Nanobody variants against a LuxR family regulatory protein

The target is a LuxR family regulatory protein from Geodermatophilaceae, possibly a single domain of it.

Target sequence: MPSPPSTTPTAGVRPRSSLTGRDLEALRHLAAGRSTAAIAAAMSVSTNTVRTRIHRLQSKLDAPARDQVVPRARALGVL

Starting nanobody (VHH), numbered sequentially like the target: QVQLAETGGGLVQPGGARTLSCAASESVSSLYAVGWYRQAPGKPRELVAEIYSSGSINYGDSLKGRFTISRDNAANTVNLQMNNLAPEDTALYYCNAILDRGGTAYEYWGQGTQVTVSS

All structures and binding effects here are computed rather than measured, and may be mistaken.

1. The first variant introduces Y52F and D100F into the starting nanobody, the initial baseline. Y52 in CDR2 rests against target E25, while D100 in CDR3 lies against target G21 and hydrogen-bonds to its backbone. The pair is strongly disfavored by the calculation and is not kept. No reliable binding mode emerges. Phenylalanine cannot replace the hydrogen bond of D100, but the effects of the two mutations cannot be separated.

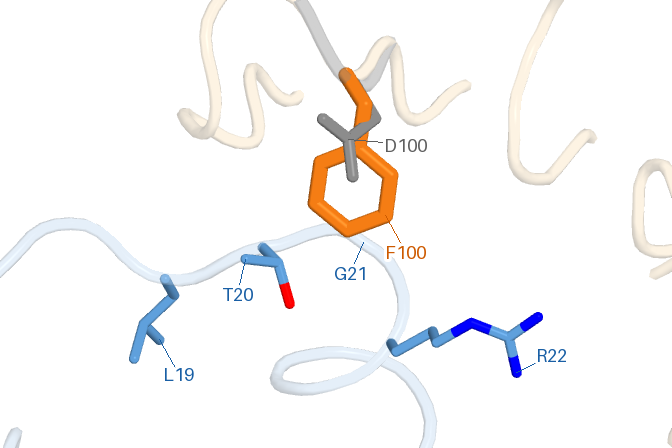
D100F superimposed on the baseline pose near target L19, T20, G21 and R22, with the old side chain gray, the new one orange and target residues blue. Throughout, dashed lines are the polar contacts of just the one model drawn; the discussion ignores those that don't recur across predictions.

2. D100Y alone replaces the aspartate that bonds to the backbone of target G21. This variant is predicted to bind far more weakly, so D100 stays. The nanobody again lacks a dependable pose. A short polar side chain probably suits this close approach to the target's main chain better than a bulky ring.

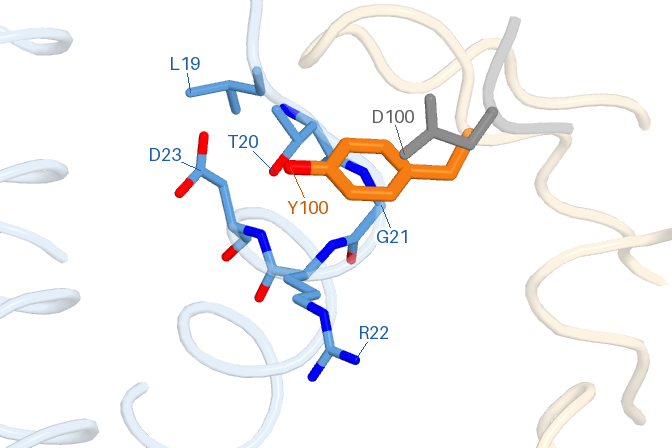
D100Y superimposed on the baseline pose, with target residues L19 to D23.

3. Y32K is combined with E107D. Y32 in CDR1 covers target G21, R22 and E25 and hydrogen-bonds to E25, and E107 in CDR3 forms a salt bridge with target R28. Predicted binding is greatly reduced, and both mutations are dropped. The complex cannot be modelled with confidence. Lysine could in principle pair with E25 but lacks the ring's flat surface, and aspartate may be too short to reach R28; either could be responsible.

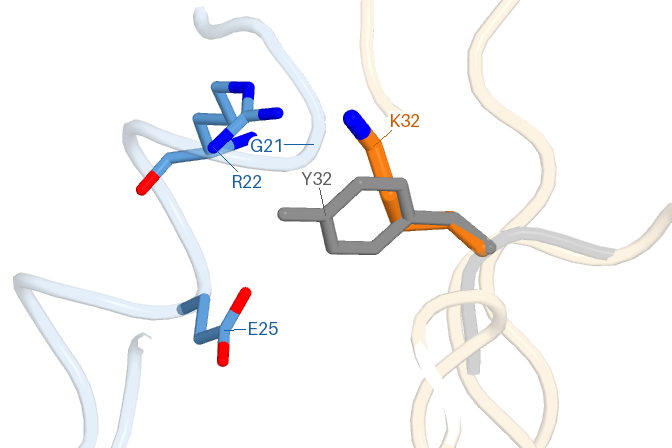
Y32K superimposed on the baseline pose, with target G21, R22 and E25.

4. I98D and G103Q both alter CDR3, where I98 packs against target L24 and R28 and G103 only grazes target S18, L19 and T20. The combination is predicted to be highly deleterious and is discarded. No convincing pose is found. Burying a carboxylate against L24 would plausibly be costly, even with an arginine nearby, although G103Q may also contribute.

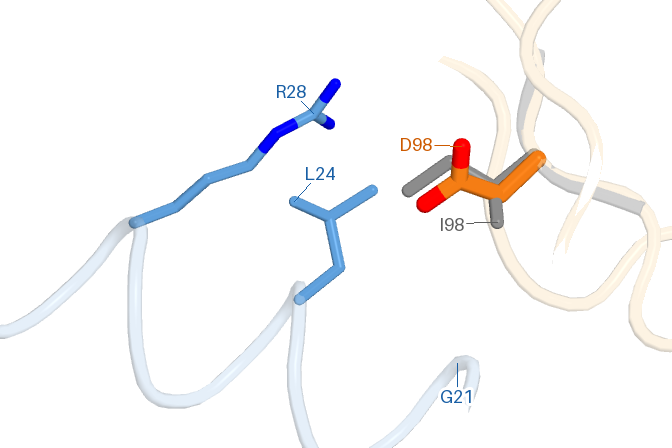
I98D superimposed on the baseline pose, with target G21, L24 and R28.

5. N58Y changes a CDR2 asparagine that contacts target H29 and hydrogen-bonds to target R34. The variant is predicted to bind worse, leaving the baseline as it is. The tyrosine touches target A32 in place of the former partners. Elsewhere, binder N96 loses its hydrogen bond to target R28 and binder I98 loses its packing against that arginine. The ring may be too large to settle here without disturbing the neighboring contacts.

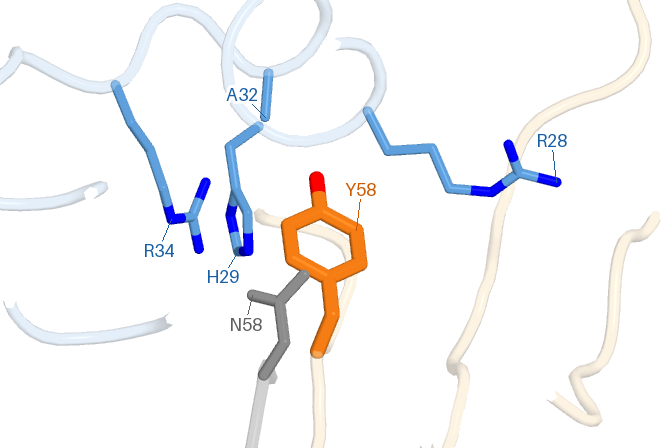
N58Y with target R28, H29, A32 and R34.

6. E50D shortens the CDR2 side chain that forms a salt bridge with target R28. Predicted binding is improved, and this variant becomes the baseline. D50 keeps the salt bridge, and the nanobody shifts on the target. Since the charge pairing is the same, the gain may come from geometry: aspartate has one methylene fewer and could hold the arginine with less flexibility or allow a better overall fit.

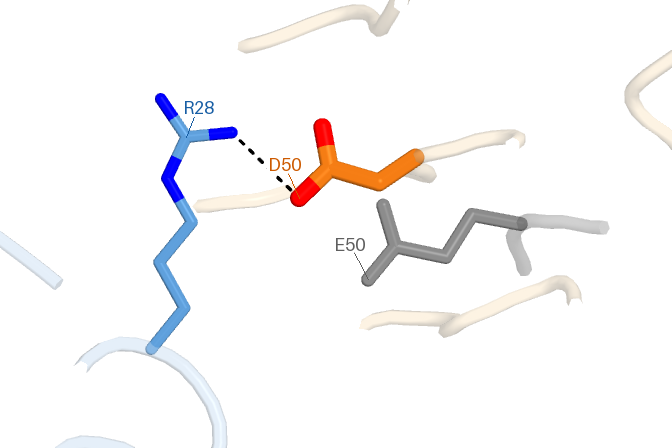
E50D with target R28.

7. Y32F removes the hydroxyl from the tyrosine that lies over target G21, R22 and E25 and bonds to E25, while D50E restores the original partner of target R28. The calculation strongly disfavors this variant, and Y32 and D50 are retained. The pose moves, with F32 keeping the packing but not the hydrogen bond, and E50 still pairing with R28. Undoing variant 6 presumably explains part of the decline, and the missing bond to E25 may add to it.

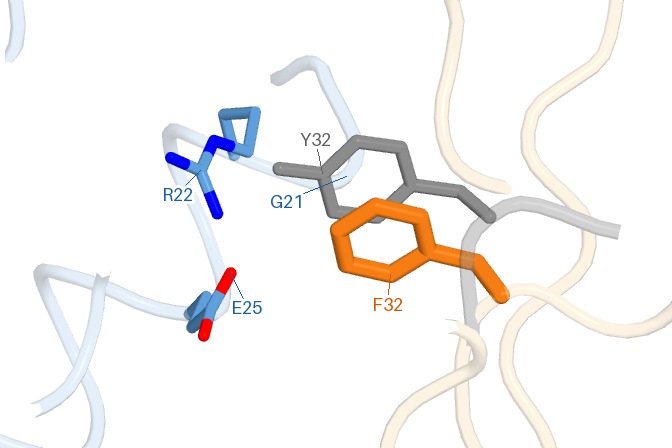
Y32F with target G21, R22 and E25.

8. N58L puts a nonpolar side chain of similar size in place of the asparagine that touches target H29 and bonds to target R34. The variant is predicted to bind much more tightly and is adopted as the baseline, which now carries E50D and N58L. In an adjusted pose, L58 gives up the hydrogen bond and packs against target R28, H29 and R34. Arginine and histidine offer aliphatic and flat surfaces as well as polar groups, and covering these appears to be worth more than an exposed hydrogen bond.

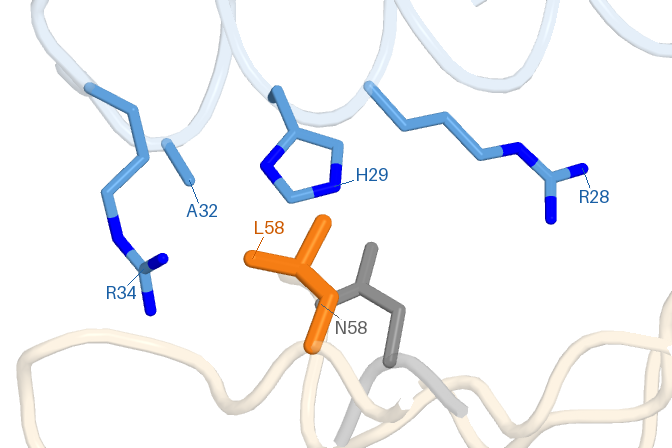
N58L with target R28, H29, A32 and R34.

9. A105K lengthens a CDR3 residue that sits against target T20 and L24 and makes a backbone-to-backbone hydrogen bond with target L19. Predicted binding falls sharply, and the alanine is kept. The variant has no well-defined placement on the target. Main-chain pairing brings the two proteins close, probably leaving little room for a long side chain, and the target's surplus of basic residues may also repel lysine.

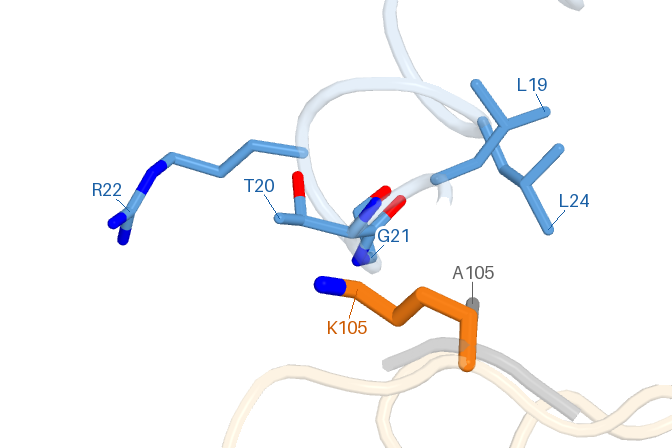
A105K superimposed on the baseline pose, with target L19, T20, G21, R22 and L24.

10. S30R is paired with L58N. S30 in CDR1 has no persistent contact with the target, whereas L58 packs against target R28, H29 and R34. This variant is predicted to bind far worse and is set aside. R30 likewise finds no steady partner. N58 regains its bond to R34 and still touches H29, but both it and framework Y37 lose their packing on R28. Given variant 8, removal of the leucine is the likely main cause, though an effect of S30R is not excluded.

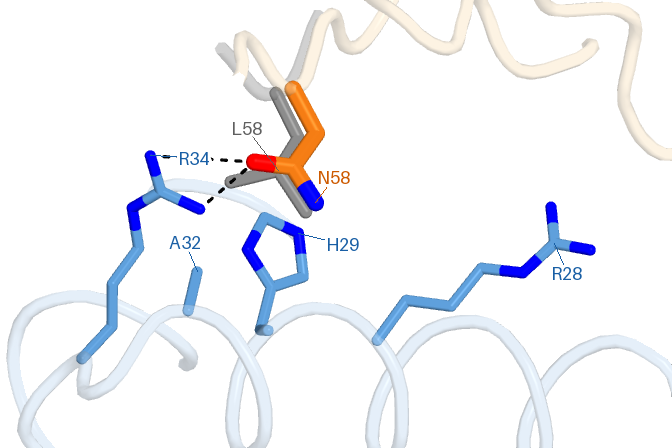
L58N with target R28, H29, A32 and R34.

11. G103N adds a side chain to the CDR3 glycine that brushes target S18, L19 and T20. The mutation is predicted to be neutral, and the baseline keeps glycine. N103 makes the same marginal contacts. The position seems peripheral enough to accept a small polar group without gaining from it.

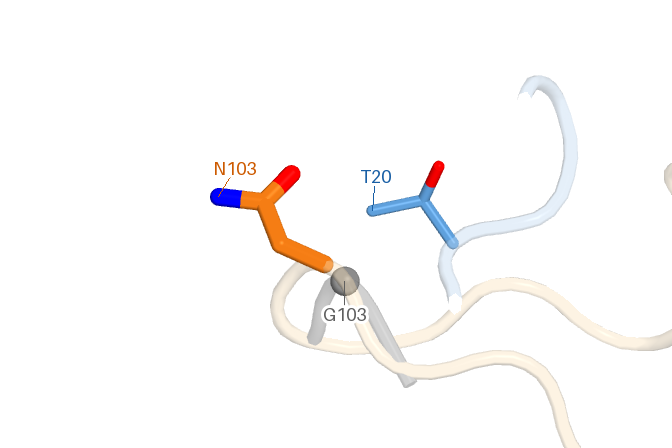
G103N with target T20.

12. Y52I and D100E replace the ring that rests on target E25 and the aspartate that bonds to the backbone of target G21. Together they are predicted to be strongly deleterious, and neither is carried forward. The pose becomes uncertain. Glutamate preserves the charge but may overshoot the backbone partner, while isoleucine may cover E25 less well than tyrosine. This variant does not distinguish between those explanations.

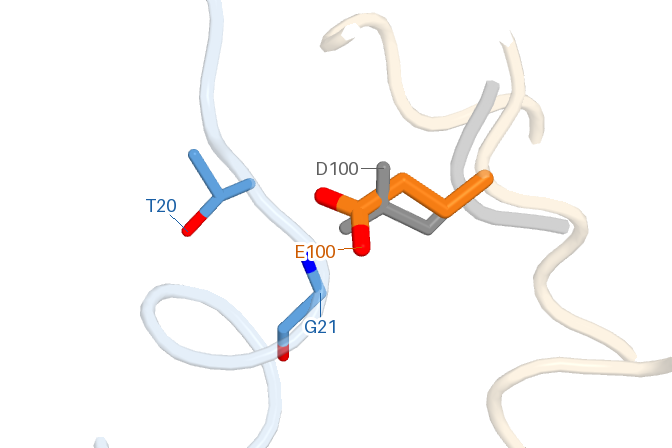
D100E superimposed on the baseline pose, with target T20 and G21.

13. Y32I exchanges the tyrosine spanning target G21, R22 and E25 for a branched aliphatic residue. Much weaker binding is predicted, so Y32 remains. I32 reaches only G21, and the nanobody repositions. Binder S53 and S54 gain hydrogen bonds to target R22 and E25, respectively, and binder R45 meets target P5. However, binder Y37 no longer packs on target R28, N96 no longer bonds to it, and S56 releases the backbone of target A42. The tyrosine thus appears to set an orientation on which distant contacts depend.

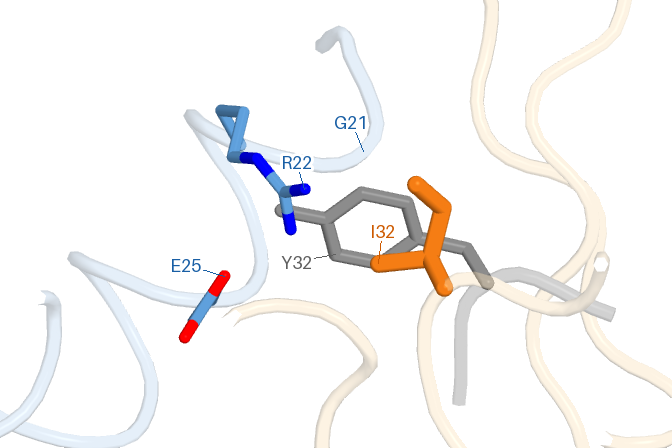
Y32I with target G21, R22 and E25.

14. L58W enlarges the leucine lying against target R28, H29 and R34. The variant is heavily disfavored by the calculation, and L58 is retained. The pose shifts, and W58 contacts H29 and R34 but not R28, which also loses its packing with binder Y37. As with tyrosine in variant 5, a large ring seems to disrupt the arrangement around R28, suggesting that shape matters here as well as hydrophobicity.

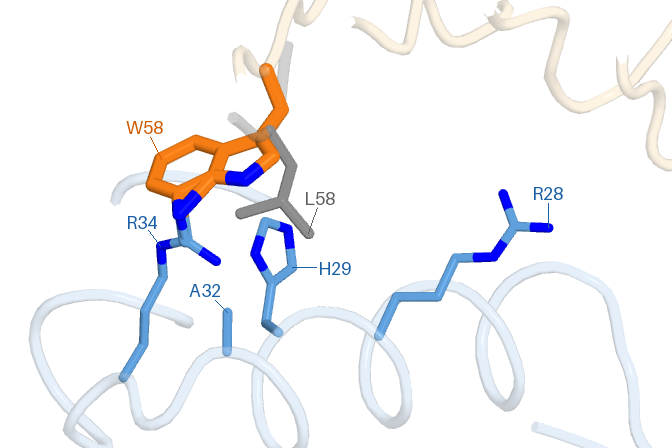
L58W with target R28, H29, A32 and R34.

15. S56V replaces a CDR2 serine that hydrogen-bonds to the backbone of target A42. Predicted binding is reduced, and the serine stays. V56 touches A42 but has no hydroxyl with which to bond. In contrast to position 58, nonpolar contact apparently does not repay the lost bond, perhaps because it leaves a polar backbone group without a partner.

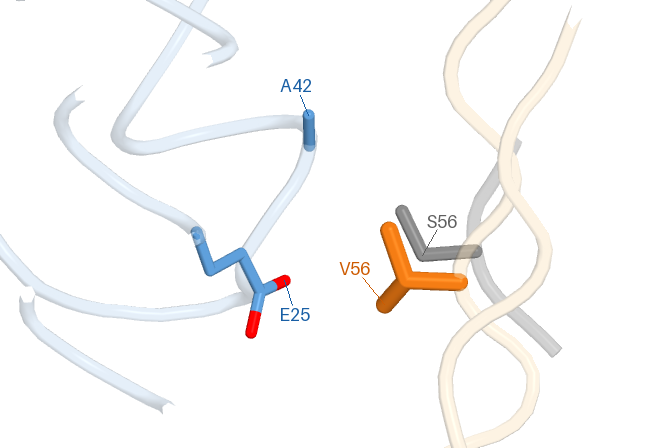
S56V with target E25 and A42.

16. T104I and E107Q are made together in CDR3. T104 contacts and hydrogen-bonds to target S18, and E107 forms a salt bridge with target R28. The variant is predicted to bind better and becomes the baseline. I104 leaves S18 and only skims target L19. Q107 packs against target L24 and hydrogen-bonds to both R28 and the backbone of target V78. An amide can donate as well as accept hydrogen bonds, which may offset the lost charge pair, but neither mutation is tested alone and the gain belongs to the two jointly.

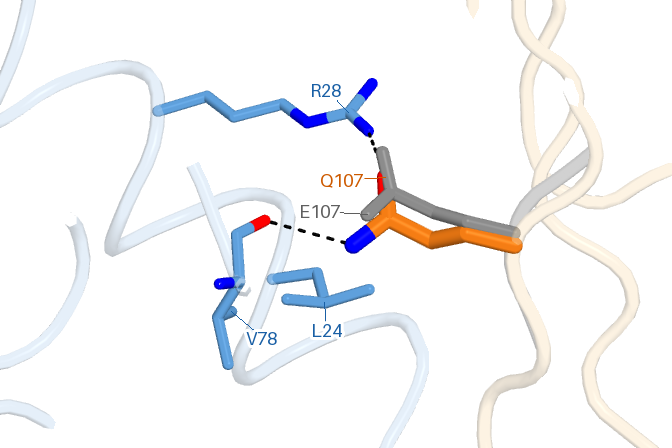
E107Q with target L24, R28 and V78.

The best design overall is variant 16, carrying E50D, N58L, T104I and E107Q. It is predicted to bind far better than the starting nanobody, and its interface is modelled with confidence.

Final sequence: QVQLAETGGGLVQPGGARTLSCAASESVSSLYAVGWYRQAPGKPRELVADIYSSGSILYGDSLKGRFTISRDNAANTVNLQMNNLAPEDTALYYCNAILDRGGIAYQYWGQGTQVTVSS

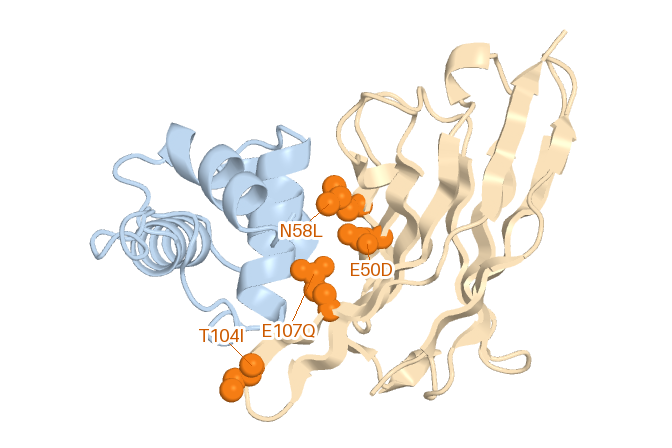
The final complex, with the target pale blue, the binder pale orange and side chains that differ from the start shown as orange spheres.

The predictions favor a binder that surrounds target R28 with both polar and nonpolar groups. Binder D50 supplies a salt bridge, Y37, N96 and Q107 supply hydrogen bonds, and Y37, L58 and I98 pack against the arginine. Aspartate is preferred to glutamate at position 50, whereas position 107 need not be charged, at least alongside I104. At position 58, which also faces target H29 and R34, the medium-sized aliphatic leucine is favored over asparagine and over large aromatic rings.

Along target G21, R22 and E25, the calculations favor tyrosine at binder position 32, providing both a ring and a hydroxyl. Y52 also rests on E25, though it is never varied alone. Target L24 is met by I98, A105 and Q107. The target's backbone offers further anchors: G21 for binder D100, A42 for S56, L19 for the main chain of A105, V78 for Q107 and L79 for R45. Short polar side chains are favored at positions 56 and 100, and a small one at 105.

The predictions argue against bulky rings at 58 or 100, lysine at 105, valine at 56, isoleucine at 32, and changes that loosen the packing around target R28.